Side chains at the interface of a Cas4 minibinder

The target is Cas4, a CRISPR-associated exonuclease. The site considered here combines helices and loops, with aromatic and aliphatic side chains lying among polar ones.

Target sequence: METEAKAGAVHAQAQEGAREPAPPGQEVFVTVSDALEYLFCPRFIFFERCLMIPEHQERRYKVLKGRELHEVREKVNRDYVRKKLKCVRKDVSVYLTSHKHQFKGEVDEVLFLEDGTAAPLDYKFAEFKKTIYRTHKYQAALYGLLISEHFGVEVKKGFICYTRSNNYVAEIDFREKDYVVAKQIVREILRIIQKGYYPDGTRQKARCVDCTYRNICVQR

Starting binder, 67 residues: MPMTPEYALAFKALPPERKEVYRQILIDYLRAGDNPSPALQRAYRRMFRALDAKWRIVAREQRRRAA

In silico complex, binder last:
């Protein structure tokens, strides 16, 4: 089971305007948070972006989400450069938009490395469980696409800091296929939003047991 | 009655004021969890019957244009 970070909604406080559908002709942007939700179940995109139904309505959920955001902010240190990662400079809390691919996100840290490449460093309020989850990998790949487009530099690696495992930093070596899949995820999300169709749900039915949308979702 | 690809297309074709009414029914049904009132259950079912009827109209138009 993934400890998925729907924390991509870091701007989620009081988003009354975000509930309105985009006016006709306005360019639609996919967020990295949308990608995490899509990877968990494509129907989250339909309910949230097509029907504009809020993902979470519970006070308890807002409190837990607020704690996660607070802990991530406490771990990001603007002055600390991770020399063990061969980082020579970094930017912190970098908000990036790709008009080419119509997606956007906020990268916790952008690391500029000794070899002239850059890499995202993403903080996860989670334990490292032997491998990097698919959602964590593709979130990092999406950040890599944003970084490479914005800064005009190659991104070969991604890093994830697992704060619940003593700040263990796991390394991802991106392959070209990772970027192909990441772009495909964005294209599918755009297709759902723009066409307003009801996609197939997750094939992992265990995810449906506690799903927020369970009682309005189609049978299974 | 569950949401389906066809009903999603019908929903998209609704006038804005009708979309808002149905959106609120979906939100109310979601919030009710396992305990929707009988009135809410009836509103929920009526909404999907209307979407089915709307779908039949949308589907007919699409076939006419494709011909």
């Amino acid at each position: 089971m993934e400890t998925e970070a729907k924390a991509g909604a870091v701007h989620a406080q009081a988003q009354e305007g975000a509930r309105e559908p985009a006016p006709p002709g306005q360019e639609v942007f996919v967020t990295v948070s949308d990608a995490l939700e899509y990877l968990f179940c494509p129907r989250f995109i339909f309910f949230e972006r097509c029907l504009m139904i809020p993902e979470h309505q519970e006070r308890r959920y807002k409190v837990l989400k607020g704690r996660e955001l607070h802990e991530v902010r406490e771990k990001v240190n603007r002055d600390y450069v991770r020399k063990k990662l061969k980082c020579v400079r970094k930017d912190v809390s970098v908000y990036l938009t790709s008009h080419k691919h119509q997606f956007k996100g906020e990268v916790d840290e952008v690391l500029f490395l000794e070899d002239g490449t850059a890499a995202p460093l993403d903080y996860k309020f989670a334990e490292f469980k032997k491998t990097i989850y698919r959602t964590h990998k593709y979130q990092a790949a999406l950040y890599g696409l944003l970084i490479s487009e914005h800064f005009g530099v190659e991104v070969k690696k991604g890093f994830i800091c697992y704060t619940r495992s003593n700040n263990y930093v796991a390394e991802i070596d991106f392959r070209e296929k990772d970027y192909v899949v990441a772009k495909q995820i964005v294209r599918e999300i755009l297709r759902i939003i723009q066409k307003g169709y009801y996609p197939d749900g997750t094939r992992q039915k265990a995810r449906c047991v506690d799903c927020t949308y369970r009682n309005i979702c189609v049978q299974r | 009655m569950p949401m389906t690809p066809e009903y999603a297309l019908a929903f998209k074709a609704l006038p804005p004021e009708r979309k808002e009414v149905y959106r609120q029914i979906l939100i109310d049904y979601l919030r009710a969890g396992d305990n929707p009132s009988p009135a809410l259950q009836r509103a929920y079912r009526r909404m999907f019957r209307a979407l089915d009827a709307k779908w039949r109209i949308v589907a007919r138009e699409q076939r006419r244009r494709a011909a």

All structures and outcomes below come from predictions of the interface, and none has been checked by experiment. Each mutant carries a substitution in the binder and is compared with the template, the best design so far. The first template is the starting binder, which has no reliably modelled position on Cas4.

Q: Binder Pro5, in helix 1, has no contacts that can be assigned. What does P5F do?

A: It is disfavored by the calculation. The binder still cannot be placed with confidence, so no contacts explain the result.

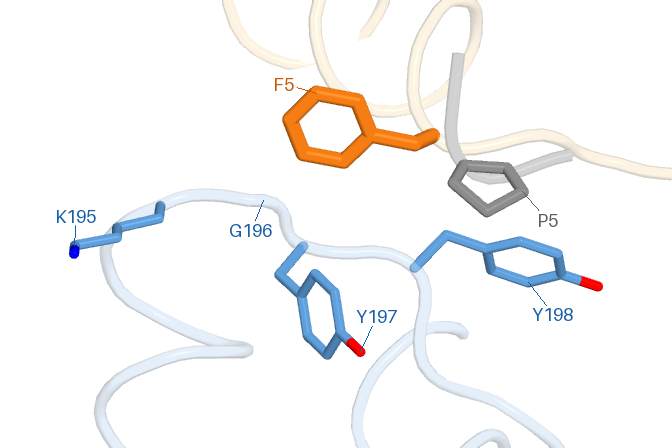
P5F near target Lys195, Gly196, Tyr197 and Tyr198, with the old side chain gray, the new one orange and target residues blue. Here and below, any dashes link polar atoms that lie close in one sampled model; the text goes by what most predictions agree on, which may be fewer bonds.

Q: The partners of binder Leu30, in helix 2, are also uncertain. How does L30V fare?

A: It is predicted to stabilize the complex and becomes the template. The binder now has a well-defined pose, with Val30 against target Ile53, Thr212, Tyr213 and Ile216. The shorter side chain may fit this largely nonpolar patch more easily than leucine.

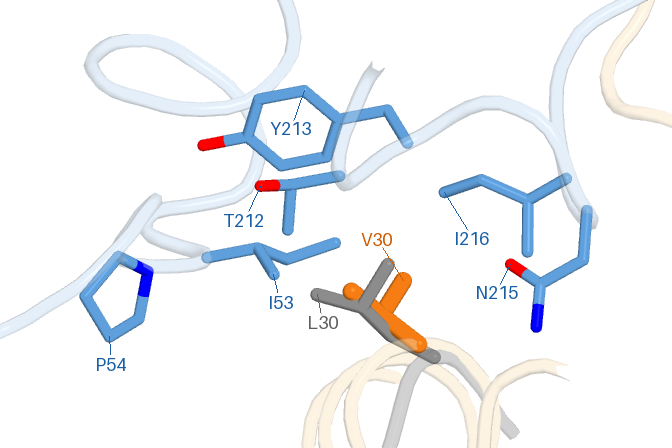
L30V among target Ile53, Thr212, Tyr213 and Ile216.

Q: Binder Leu26, in helix 2, rests against target Ile53. What follows from L26N?

A: The calculation disfavors it, and the pose becomes uncertain. A polar amide is probably a poor replacement for a hydrocarbon next to isoleucine.

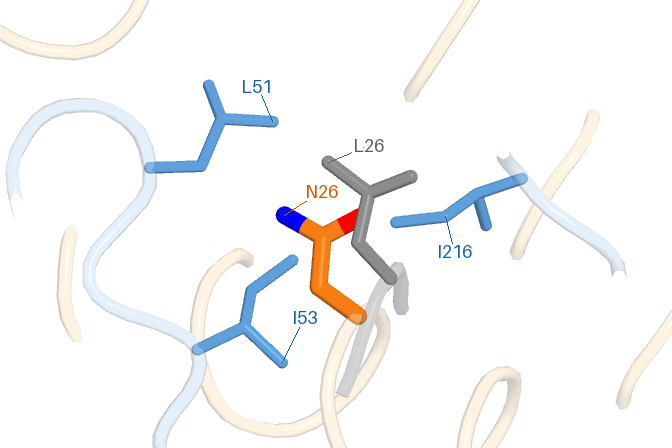
L26N beside target Leu51, Ile53 and Ile216.

Q: Thr4, in the binder's N-terminal loop, only grazes target Tyr198. What is the effect of T4W?

A: The prediction is about the same, and the template stays. In a shifted pose, Trp4 meets target Phe46, Leu51, Tyr198 and Val218 and hydrogen bonds to the Ile216 backbone, while binder Tyr29 gains contact with Ile216. However, binder Met3 loses its packing with target Tyr198 and its backbone bond to Ile216, and binder Val30 leaves target Tyr213. The gains and losses seem to cancel.

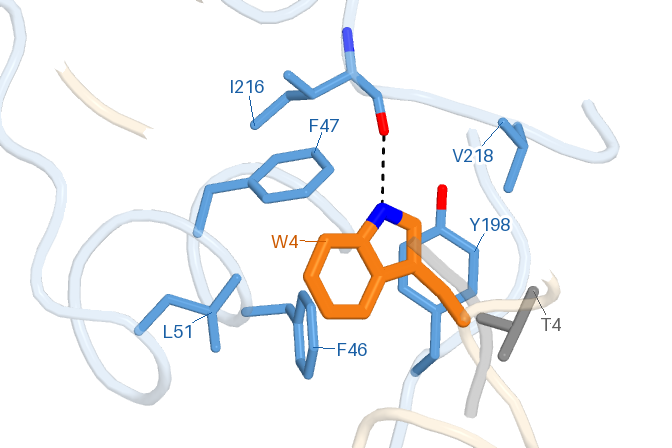
T4W, with the old binder laid onto the new pose, near target Phe46, Leu51, Tyr198, Ile216 and Val218.

Q: Binder Arg23, in helix 2, lies against target Leu51 and hydrogen bonds to the backbone of Met52. What happens with R23E?

A: The substitution is predicted to destabilize the complex greatly, and no dependable pose remains. Glutamate is shorter, opposite in charge and unable to donate a side-chain hydrogen bond to a backbone carbonyl, any of which could matter.

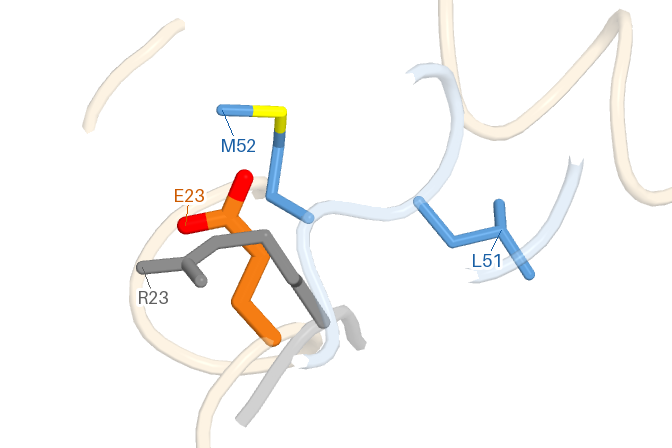
R23E beside target Leu51 and Met52.

Q: Binder Pro2, in the N-terminal loop, contacts target Val218. How does P2G compare?

A: Strongly favored by the calculation, it joins L30V in the template. Gly2 only brushes target Ile216 and Val218, but binder Thr4 now meets Val218, and binder Leu26 and Tyr29 meet Ile216. Binder Val30 gives up target Tyr213. Removing the rigid ring may let the rest of the binder settle against this target loop.

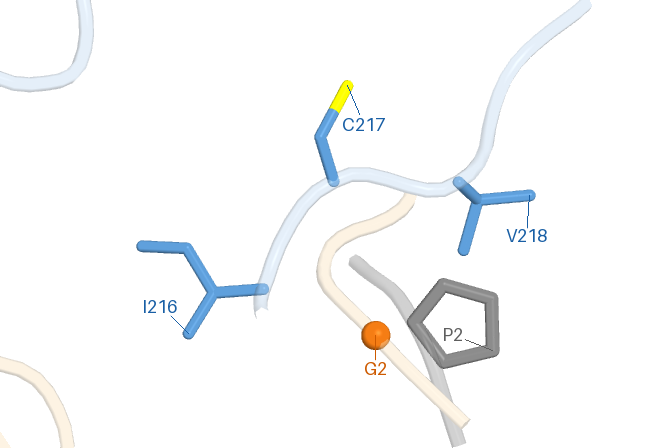
P2G near target Ile216, Cys217 and Val218.

Q: In this template, binder Arg23 packs against target Leu51. What does R23I do?

A: It is predicted to destabilize the complex. Ile23 hardly reaches Leu51, which suggests that a nonpolar side chain is not enough without arginine's length or charged tip.

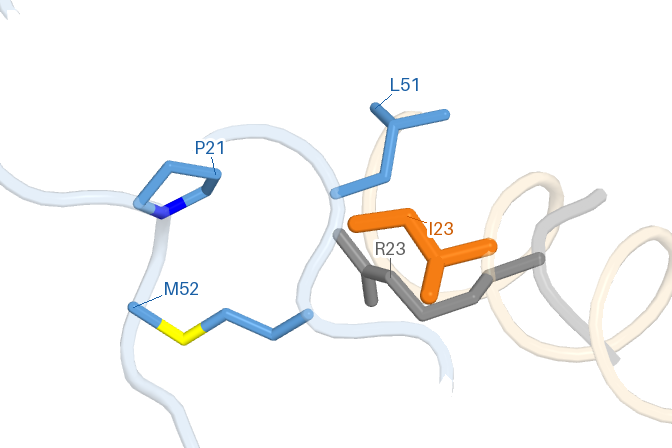
R23I with target Pro21, Leu51 and Met52.

Q: Binder Ala8, in helix 1, sits against target Phe46. What is expected of A8M?

A: The calculation strongly disfavors it. Met8 touches target Phe46, Cys50 and Leu51, but binder Phe11 and Arg23 both lose Leu51, and binder Met3 trades its packing with target Tyr198 for Leu51. The larger side chain probably wedges into a space suited to a methyl group and displaces its neighbors.

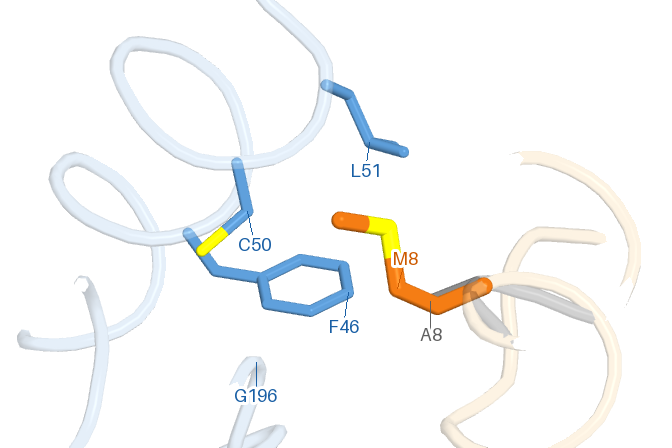
A8M, with the old binder laid onto the new pose, near target Phe46, Cys50 and Leu51.

Q: R23F puts an aromatic ring where the binder's arginine meets target Leu51. How does it fare?

A: A large destabilization of the complex is predicted, and the binder can no longer be placed reliably. Taken with glutamate and isoleucine, this suggests that the position needs a long, flexible, positively charged side chain.

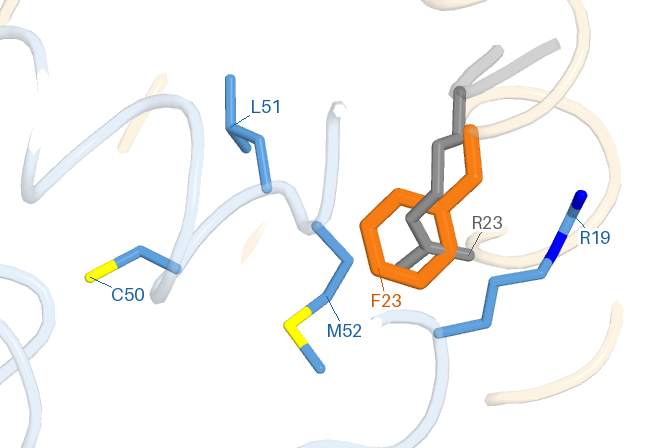
R23F with target Arg19, Cys50, Leu51 and Met52.

Q: Binder Gly33, in the loop after helix 2, hydrogen bonds through its backbone to target Asn215. What follows from G33T?

A: The calculation is essentially indifferent, and glycine stays. Thr33 makes the same bond, presumably because that bond needs no particular side chain.

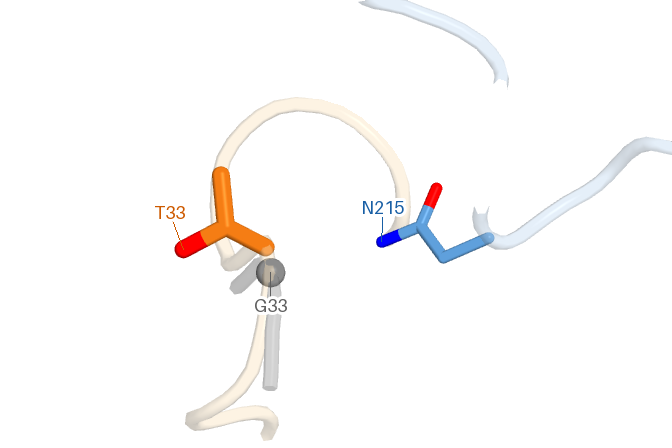
G33T beside target Asn215.

Q: Binder Thr4 now leans on target Val218. What is the effect of T4P?

A: It is heavily disfavored by the calculation. Pro4 scarcely touches Val218, binder Met3 stops packing against target Tyr198, and binder Arg23 loses target Leu51. Since tryptophan is tolerated here in an earlier template, proline's backbone restriction is a likelier cause than size.

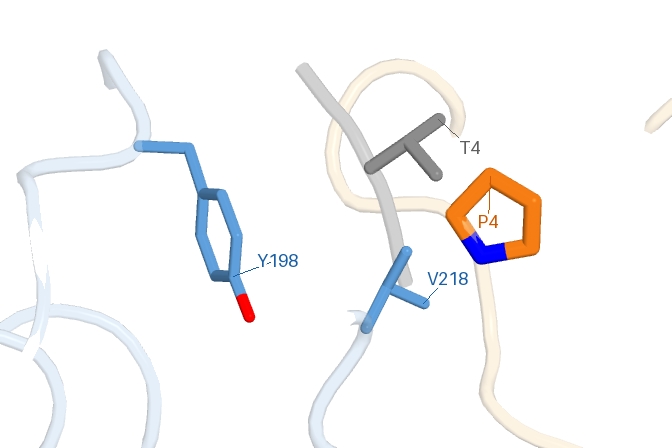
T4P near target Tyr198 and Val218.

Q: Binder Met3, in the same loop, nestles among target Phe46, Phe47 and Tyr198, and its backbone hydrogen bonds to Tyr198 and the Ile216 backbone. What does M3Y do?

A: The mutant is predicted to destabilize the complex. Tyr3 keeps those interactions and adds target Leu51, but binder Ala8 loses target Phe46. The stiff ring may hold helix 1 away where methionine can adapt.

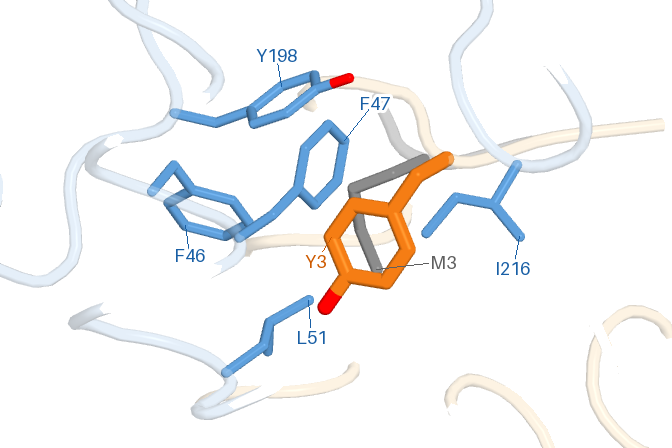
M3Y among target Phe46, Phe47, Leu51, Tyr198 and Ile216.

Q: Binder Val30 contacts target Thr212 and Ile216. What happens with V30P?

A: The calculation disfavors it by a wide margin. Pro30 retains Ile216 but loses Thr212. Lacking a backbone amide hydrogen, proline may also distort helix 2.

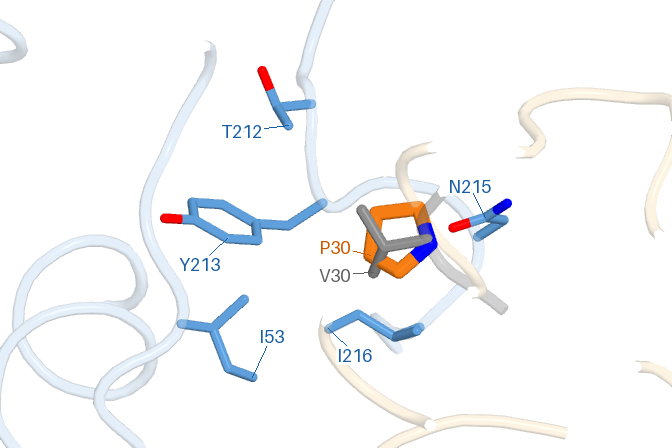
V30P near target Ile53, Thr212, Tyr213 and Ile216.

Q: Binder Leu9, in helix 1, has no persistent partner on the target. How does L9T compare?

A: Predicted stability is about the same, so the template stands. Thr9 finds no lasting contact either, which probably explains why the exchange matters so little.

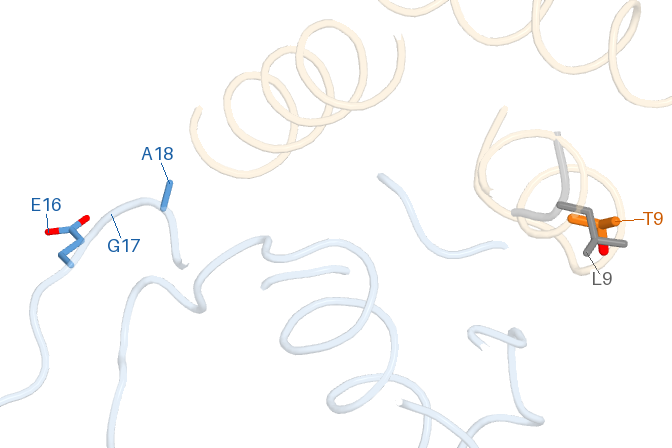
L9T with target Glu16, Gly17 and Ala18.

Q: Binder Tyr29, in helix 2, lies against target Asn215 and Ile216, and its backbone hydrogen bonds to Asn215. What is expected of Y29I?

A: It is neither favored nor disfavored by the calculation and is not kept. Ile29 packs against both residues, although the hydrogen bond disappears and binder Thr4 leaves target Val218. Nonpolar bulk may count for more here than the ring itself.

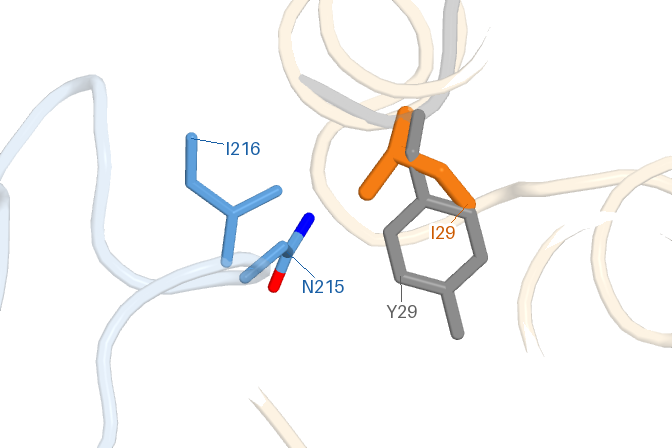
Y29I beside target Asn215 and Ile216.

Q: L9E places a charge at binder Leu9, which still lacks a regular target contact. What is the result?

A: The calculation favors it, and it is carried into the template. Glu9 only skims target Tyr197, while binder Lys12 gains contact with target Gly196. Glutamate might orient that lysine, about one helical turn away, but the contacts do not establish this.

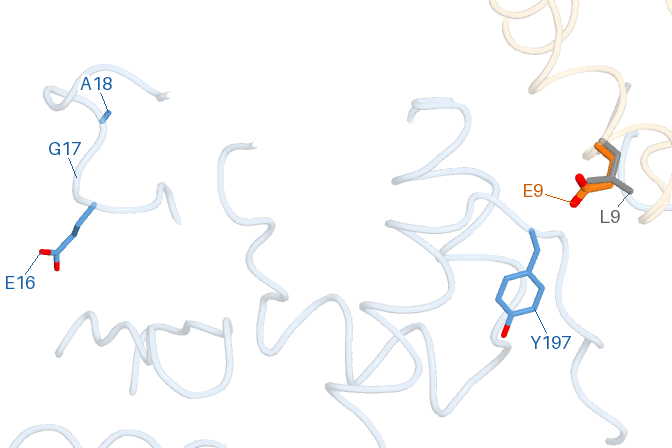
L9E with target Glu16, Gly17, Ala18 and Tyr197.

Q: Binder Leu26 now touches target Ile53 and Ile216. How does L26M fare?

A: Little change is predicted, and leucine stays. Met26 keeps Ile53 and exchanges Ile216 for target Leu51. Set beside the asparagine mutant, this suggests that hydrophobic character matters more than exact shape.

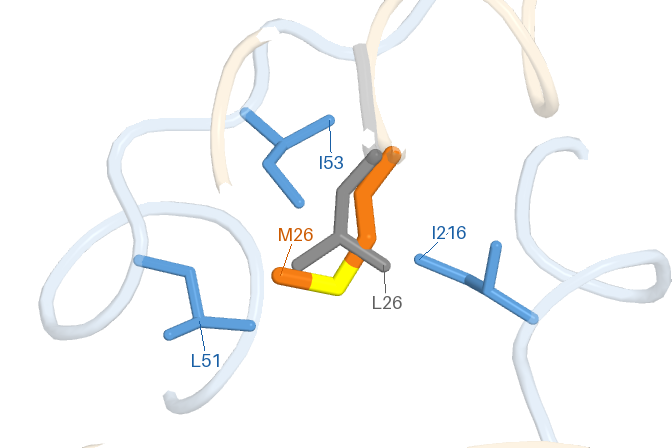
L26M beside target Leu51, Ile53 and Ile216.

Q: Binder Glu9 makes glancing contact with target Tyr197. What does E9Y do?

A: It is predicted to destabilize the complex. Tyr9 holds no consistent target contact. Leucine and threonine hold none either, so glutamate's advantage may lie in its charge, though the mechanism remains unclear.

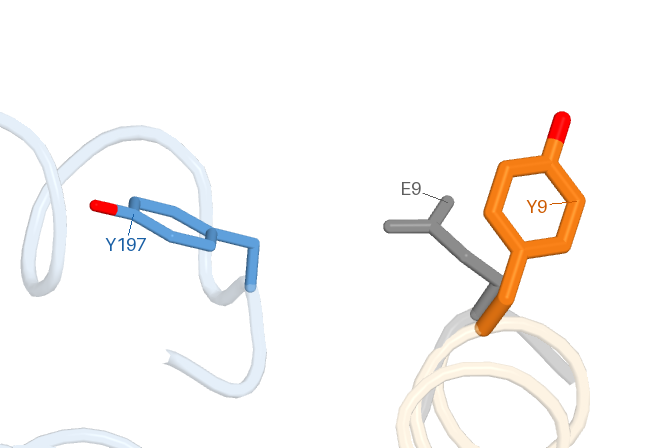
E9Y near target Tyr197.

The best design of the series is P2G/L9E/L30V. The calculation strongly favors it over the starting binder and models its interface with confidence.

Final sequence: MGMTPEYAEAFKALPPERKEVYRQILIDYVRAGDNPSPALQRAYRRMFRALDAKWRIVAREQRRRAA

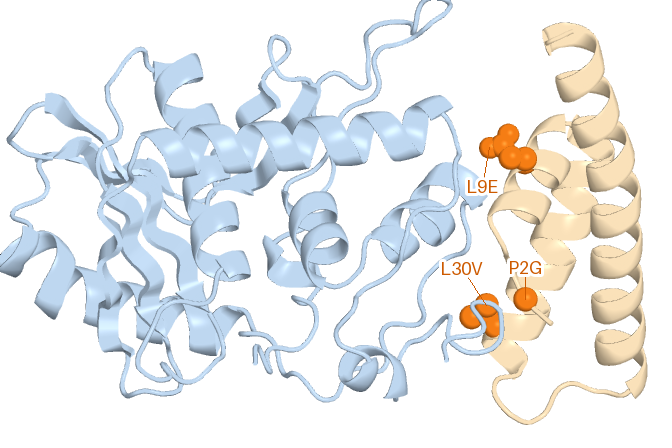
The whole final complex, with the target pale blue, the binder pale orange and the side chains that differ from the start as orange spheres.

The predictions favor a binder that covers two neighboring hydrophobic patches on Cas4. At the aromatic patch of target Phe46, Phe47 and Tyr198, they prefer flexible methionine at binder position 3 and small alanine at position 8, with binder Pro5 also resting on Tyr198. At the aliphatic patch around target Ile53 and Ile216, binder Leu26, Ile27, Tyr29 and Val30 carry the packing. Position 26 accepts leucine or methionine, position 29 accepts tyrosine or isoleucine, and position 30 does best with compact valine. Binder Phe11 and Arg23 cover target Leu51, and arginine, which also bonds to the target's Met52 backbone, is preferred to every replacement tried.

Polar contacts complete the modelled interface. Binder Lys12 hydrogen bonds to the backbone of target Lys195, binder Arg31 to target His56, and binder Tyr29, Gly33 and Tyr44 to target Asn215, while binder Asp34 forms a salt bridge with target Arg214. Most of these are untested by substitution. The predictions also favor glycine at binder position 2 and glutamate at position 9, although each has little direct contact.

In the binder, they disfavor proline at positions 2, 4 and 30, asparagine at 26, added bulk at 8, and the aromatic replacements tried at 3, 5, 9 and 23. A larger side chain that touches more of this target brings no predicted benefit in these mutants when its neighbors lose contacts in exchange.